# Designing a nanobody against a recombinase zinc beta ribbon protein

The target is a recombinase zinc beta ribbon domain-containing protein from Micromonosporaceae, possibly just one domain of it.

Target sequence: MGIMVTAQPRGSRSDPYFLRGLLYCGERRLVPVYSARSARYYACPNLRCRRLLVLAEEIEQLVWGRYVQLNADAADTVSRDRRRDALLTVLQGVRIGASLNDLDFSWRD

Starting nanobody, numbered sequentially along the chain: QVQLQESGGGLVQAGGSLRLSCAASGTTVRYDNMGWYRQAPGKERELVAGIFGGTLPVYADSVKGRFTISRDNAKNTVYLQMNSLKPEDTAVYYCAVDGANDSPDADDGYYWGQGTQVTVSS

Backbone model:
């Protein structure tokens, strides 16, 4: 059995990767990585994936933007270090399709 | 056919260092993407470090500042220098490379080494 979307740990104020464990390329969960120059990415662990690296700031802005679009009142009171906790109340995960313009959100009921 | 041979594992005390090597043989295949992965008992295999796009080293944040991936193209060898080792680094470490990209949409397997055990005692 592959990895299914499961309960995610709550965010830490010191963890800059607020989408940790929430991003997917196909069935593969992306993992937080950093480059030698300290740029943050989410990486596909499949070495044959054409998308290997996703710039963390870019995908984080897109996902948070969708949250804000759908939860405007709740979002007004959420500081950056609490974004993961907010997302976890409504989001199971996000699958990235052909490009970053093609995101498939799996929302909680 | 590509064969990968890992070496350099062993038992080391916490705070110590090890250097893993991954030598490729059986071809002159240039590796655009390669990675070091590890698997602890009862856990899934996880990416530790990679060289993506032929030139960009990346690291899991759990090893930030402690591990360094490098390659020696003349020797067709990839290295993982592991410093400041912790007991939670204990795992079998695997080298993997993308040996061929026959289809851009295929989710094909990679070539894997046999693994080398790293054990970090407290």
């Amino acid at each position: 059995m592959g990895i299914m979307v499961t309960a995610q740990p709550r965010g830490s104020r010191s963890d800059p990767y607020f989408l940790r464990g929430l991003l997917y390329c196909g069935e593969r969960r992306l993992v937080p990585v950093y480059s030698a120059r300290s740029a943050r990415y989410y990486a596909c662990p499949n070495l044959r994936c054409r998308r290997l690296l996703v710039l963390a700031e870019e995908i984080e802005q897109l996902v948070w933007g969708r949250y804000v679009q759908l939860n405007a009142d709740a979002a007004d009171t959420v500081s950056r270090d609490r974004r993961r906790d907010a997302l976890l109340t409504v989001l199971q995960g996000v699958r990235i399709g052909a490009s970053l313009n093609d995101l498939d959100f799996s929302w909680r009921d | 056919q590509v064969q990968l041979q890992e070496s350099g594992g062993g038992l080391v005390q916490a705070g110590g260092s090890l250097r893993l090597s991954c030598a490729a043989s059986g071809t002159t295949v240039r590796y655009d993407n390669m990675g070091w992965y590890r698997q602890a008992p009862g856990k899934e295999r996880e990416l530790v470090a990679g060289i993506f796009g032929g030139t960009l080293p990346v690291y899991a944040d759990s090893v930030k500042g402690r591990f360094t991936i490098s390659r020696d193209n003349a020797k067709n060898t990839v290295y993982l220098q592991m410093n400041s080792l912790k007991p939670e680094d204990t795992a079998v470490y695997y080298c993997a490379v993308d040996g061929a990209n026959d289809s851009p949409d295929a989710d094909d397997g990679y070539y894997w080494g046999q693994g080398t055990q790293v054990t970090v005692s407290s």

Every structure and outcome here is a computed prediction, not an experimental measurement.

## L56->P and N101->F

What happens with L56->P in the binder's CDR2 and N101->F in CDR3? The design scores below its parent, the starting nanobody. L56 rests against target L53 and N101 grazes target R48, but after the substitutions the binder cannot be placed reliably. Proline may distort the loop, though either change could be responsible.

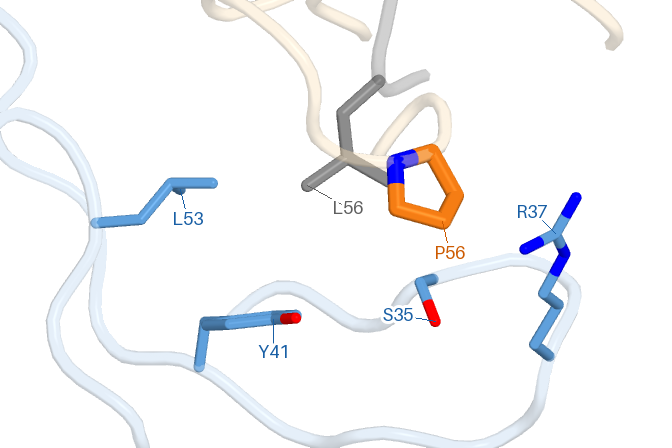
L56->P near target S35, R37, Y41 and L53, with the old side chain gray, the new one orange and target residues blue. Here and below, any dashes link polar atoms that lie close in one sampled model; a bond that most other predictions lack is treated as absent in the text.

## G35->F

How does G35->F in CDR1 fare? It ranks worse. The glycine lies at the edge of target L47, and with phenylalanine the binding pose becomes uncertain. There may be no room for a ring here.

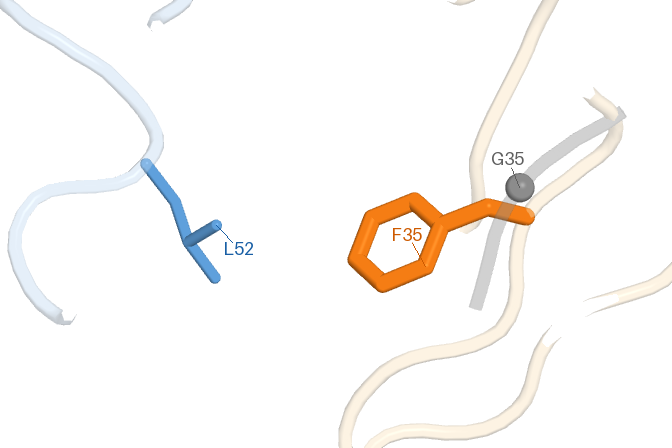
G35->F with target L52.

## G109->K

What does G109->K do in CDR3? Predicted affinity rises, and this design becomes the parent. The glycine's backbone hydrogen bond to target R48 gives way to lysine lying against that arginine. The long side chain may add contact surface, but both residues are positive, so the contacts do not fully explain the gain.

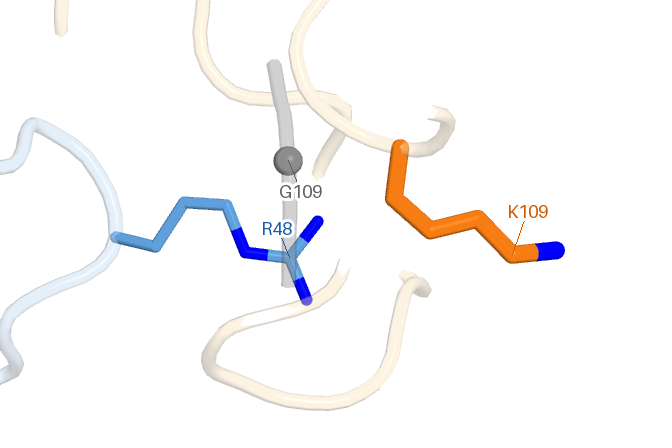
G109->K with target R48, the old binder overlaid on the new pose.

## P57->V and D105->S

What follows from P57->V in CDR2 with D105->S in CDR3? The predicted effect is negative. Valine loses the proline's backbone hydrogen bond to target A36, and serine gives up a faint contact with target R48. Binder Y110 also loses its hydrogen bond to target N46. New contacts from binder Y37 to target P45 and binder V58 to target Y34 apparently do not compensate.

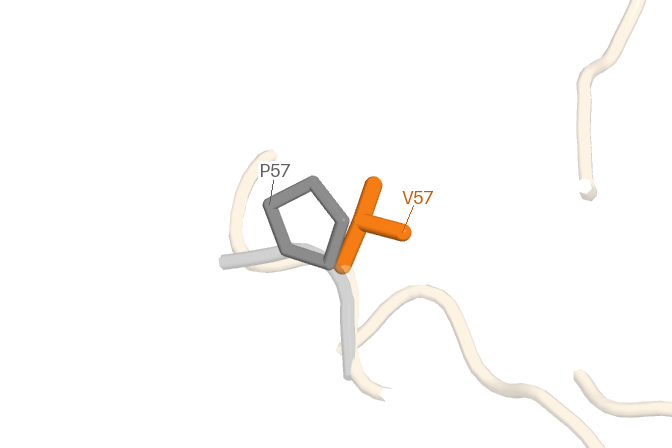
P57->V, with no target residue near enough to draw.

## Y110->W

Where does Y110->W in CDR3 leave the design? It scores below the parent. Tryptophan still covers target N46, L47 and R48, but loses the tyrosine's hydrogen bonds to N46 and the L47 backbone. The backbone of binder D107 gains one to target R48. The larger ring may fit less comfortably.

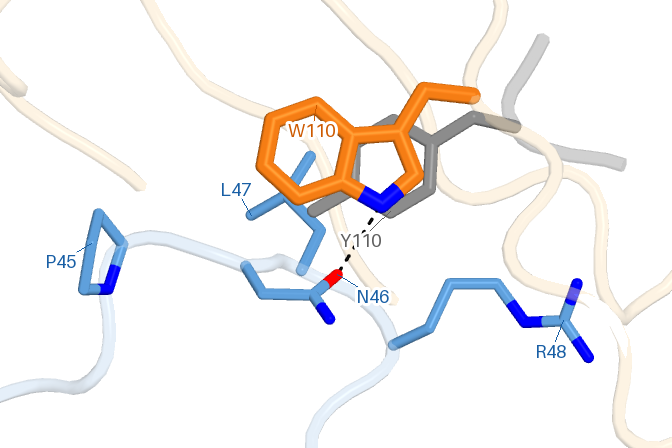
Y110->W with target P45, N46, L47 and R48.

## Y110->T

And Y110->T at the same position? This substitution is predicted to strengthen binding and is carried forward. Threonine only brushes target N46, L47 and R48 and also lacks those hydrogen bonds, so their loss alone is unlikely to explain the tryptophan result. Less bulk may suit this spot, although no new contact accounts for the improvement.

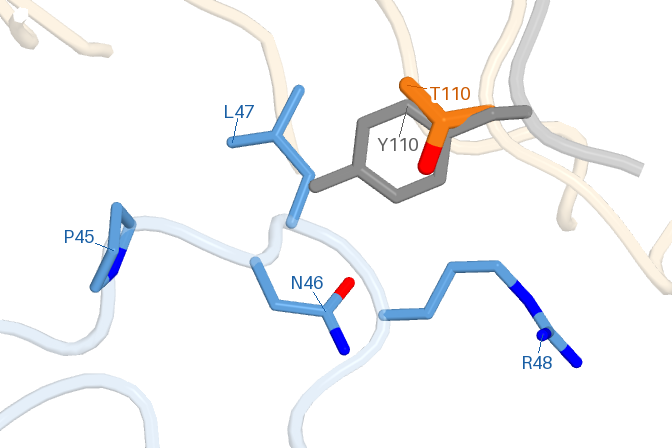
Y110->T with target P45, N46, L47 and R48.

## F52->Y and D108->K

How do F52->Y in CDR2 and D108->K in CDR3 compare with the parent? They score about level, so the parent stays. Tyrosine keeps the ring's contacts with target L47, L52 and L53 and adds a hydrogen bond to the target C44 backbone. Position 108 goes from skimming target R48 to bonding with it through its backbone. Such bonds may only repay the cost of shedding water.

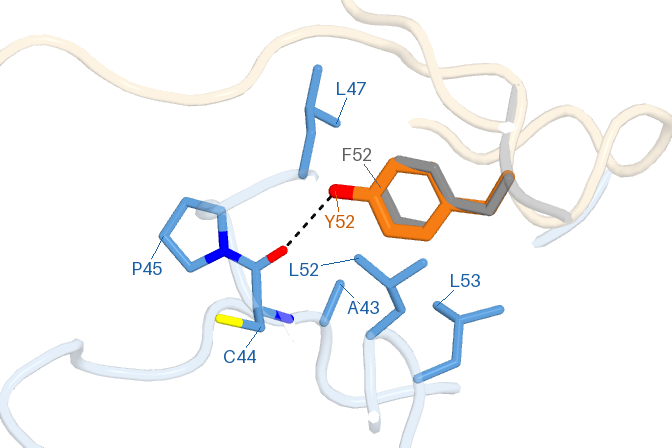
F52->Y with target A43, C44, P45, L47, L52 and L53.

## L56->Y and K109->Q

What about L56->Y in CDR2 with K109->Q in CDR3? Predicted affinity falls. The leucine, by now only loosely touching target S35, Y41 and L53, becomes a tyrosine with no consistent contact. Glutamine sits closer to target R48 than the lysine now does, and binder V58 meets target Y34. Either substitution could carry the cost.

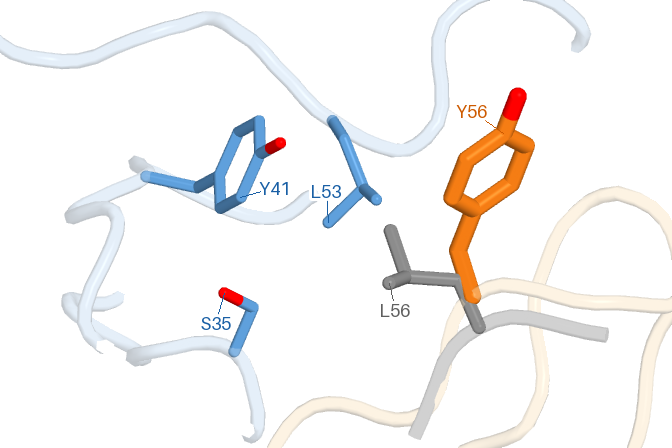
L56->Y with target S35, Y41 and L53.

## P57->R

Does P57->R in CDR2 move the ranking? It stays about the same, and the substitution is not kept. Arginine loses the backbone bond to target A36 and only skims target Y34 to A36. Binder L56 settles onto target Y41 and L53, while binder N33 loosens against target L47. These shifts may cancel, and the A36 bond seems dispensable.

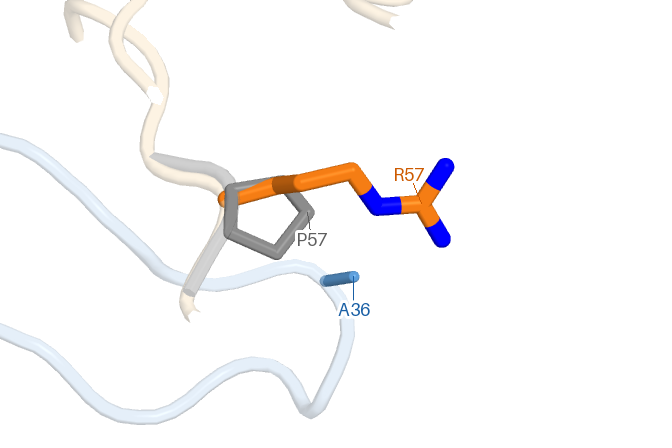
P57->R with target A36.

## M34->V

What comes of M34->V in CDR1? The predicted effect is neutral, leaving the parent in place. Both residues make only glancing contact with target L47, consistent with a side chain that points into the nanobody's own core.

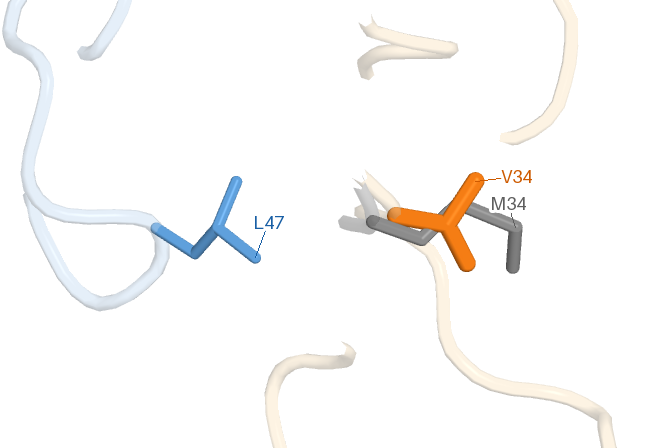
M34->V with target L47.

## F52->N

What is the effect of F52->N in CDR2? The design ranks far worse. Phenylalanine lies across target L47, L52 and L53, whereas asparagine yields no dependable pose. Since the tyrosine design held level, this leucine patch probably needs a large nonpolar face, which a small amide cannot supply.

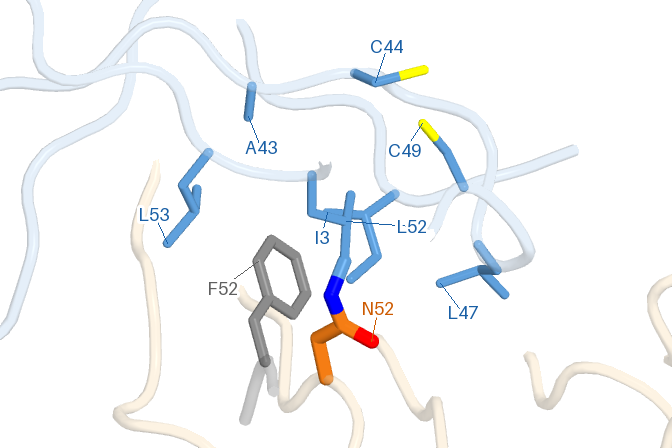
F52->N with target I3, A43, C44, L47, C49, L52 and L53.

## L56->Q and A96->L

How does the binder respond to L56->Q in CDR2 and A96->L in CDR3? It scores far below the parent. L56 lightly touches target S35, Y41 and L53, and A96 just reaches target L47, but the new complex is too uncertain to interpret. Added polarity at 56 or crowding at 96 could be the cause.

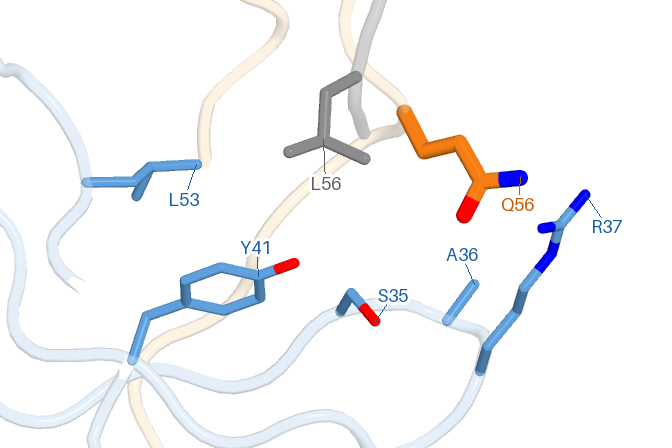
L56->Q with target S35, A36, R37, Y41 and L53.

## Y59->D

Does Y59->D in CDR2 make a difference? Predicted affinity is essentially unchanged, and the parent stands. Aspartate keeps both the backbone hydrogen bond and the close contact with target Y34. Binder V58 gains contact with target Y34 and S35, and binder D61 with target P32. The backbone seems to matter more here than the ring.

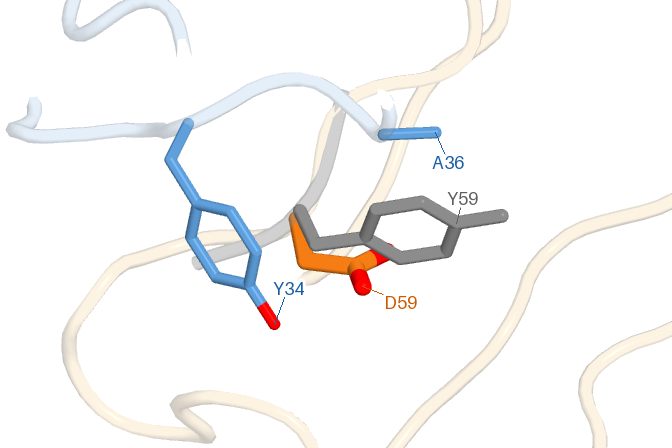
Y59->D with target Y34 and A36.

## G35->F and P57->L

What if G35->F in CDR1 comes with P57->L in CDR2? The predicted effect is strongly negative. In the parent, G35 borders target L47 and P57 bonds to the target A36 backbone, but the new design has no trustworthy pose. G35->F alone also unsettled the pose, making it the likelier cause, though leucine may contribute.

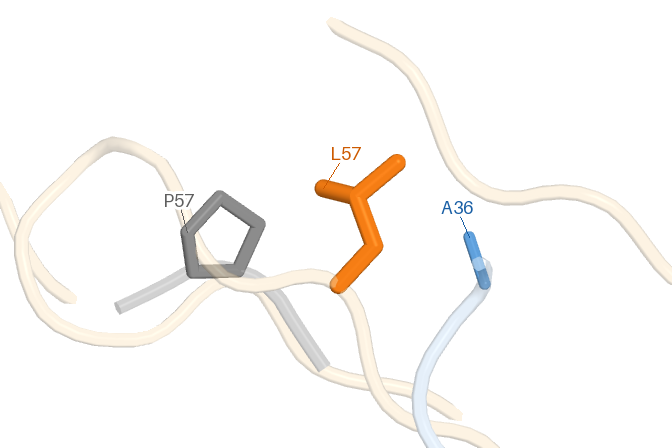
P57->L with target A36.

## Y59->G and D98->A

Where do Y59->G in CDR2 and D98->A in CDR3 rank? The design ranks better and becomes the parent. Glycine gives up the ring's contact with target Y34 but keeps the backbone bond. Alanine stays against target L47 while losing the aspartate's contact with R48. Binder V58 and D61 close in on target Y34 and P32, respectively. Removing a charge beside a leucine may help, but neither substitution is tested alone.

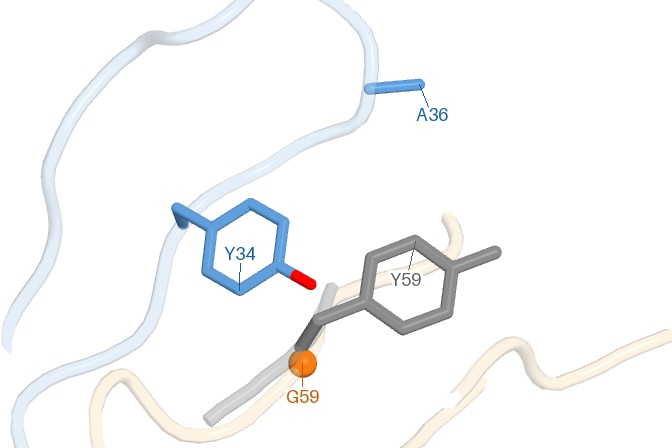
Y59->G with target Y34 and A36.

## L56->F and G59->S

What do L56->F and G59->S, both in CDR2, produce? The pair is predicted to strengthen binding, and both are kept. Phenylalanine sits firmly against target S35, Y41 and L53, which leucine only grazed. Serine retains the backbone bond to target Y34 and restores close contact with it. In the framework, binder L47 now meets target P45.

A ring without tyrosine's hydroxyl may suit position 56, but both aromatic designs carry another substitution, so the credit remains uncertain.

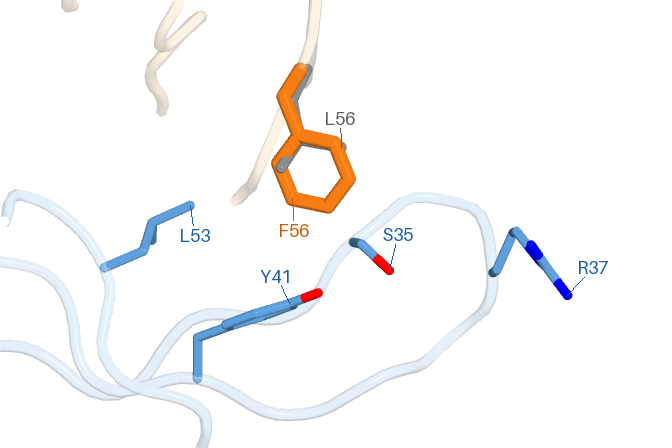
L56->F with target S35, R37, Y41 and L53.

## V58->I and A96->T

How do V58->I in CDR2 and A96->T in CDR3 turn out? They score below the parent. Isoleucine keeps the valine's contacts with target V33, Y34 and L53, and threonine presses closer to target L47 than alanine does. Binder L47, however, loses target P45. The extra bulk may nudge the partners out of alignment.

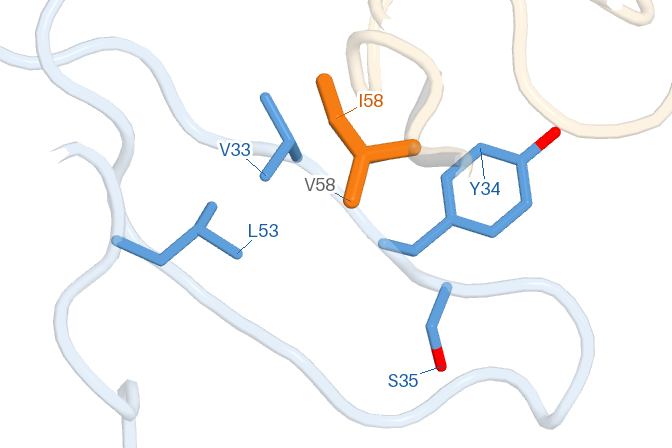
V58->I with target V33, Y34, S35 and L53.

## What the target asks of a binder

The best design carries L56->F, Y59->S, D98->A, G109->K and Y110->T. It ranks far better than the start, and its interface is predicted with confidence.

Final sequence: QVQLQESGGGLVQAGGSLRLSCAASGTTVRYDNMGWYRQAPGKERELVAGIFGGTFPVSADSVKGRFTISRDNAKNTVYLQMNSLKPEDTAVYYCAVAGANDSPDADDKTYWGQGTQVTVSS

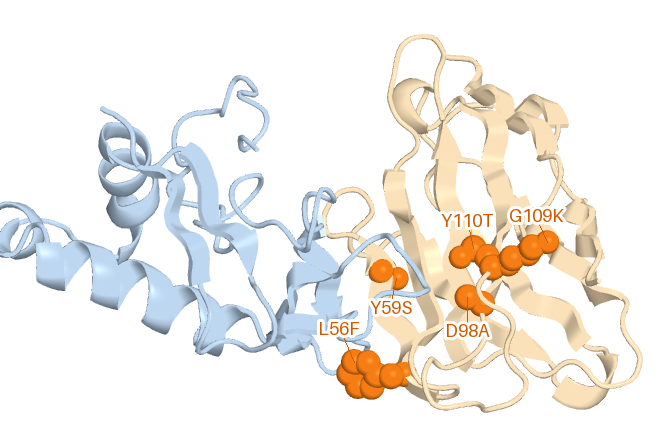
The final complex, with the target pale blue, the binder pale orange and side chains that differ from the start as orange spheres.

The predictions favor a nonpolar CDR2 surface. Binder position 52 wants an aromatic ring over target A43, L47, L52 and L53. Binder F56 covers target S35, Y41 and L53, and V58 meets target V33, Y34 and L53. Position 59 pairs with the target Y34 backbone and accepts varied side chains, with small ones in the best designs.

Several supporting contacts come from binder positions that were never varied. N33 and Y37 hydrogen-bond to the backbone of target L47 and P45, respectively, while K64 and G65 engage target Y34. D61 forms a salt bridge with target R20, despite lying near the like-charged target D15.

In CDR3, the predictions favor lysine over glycine at 109 and threonine over an aromatic at 110, although neither is a main contact in the final complex. Binder A98 rests on target L47 and R48, and G99, N101 and D107 hold R48 through hydrogen bonds involving backbone atoms.

The predictions argue against a bulky ring at binder position 35, a small polar residue at 52 and tryptophan at 110. On evidence from paired substitutions only, they also discourage proline, glutamine or tyrosine at 56 and larger side chains at 58 and 96.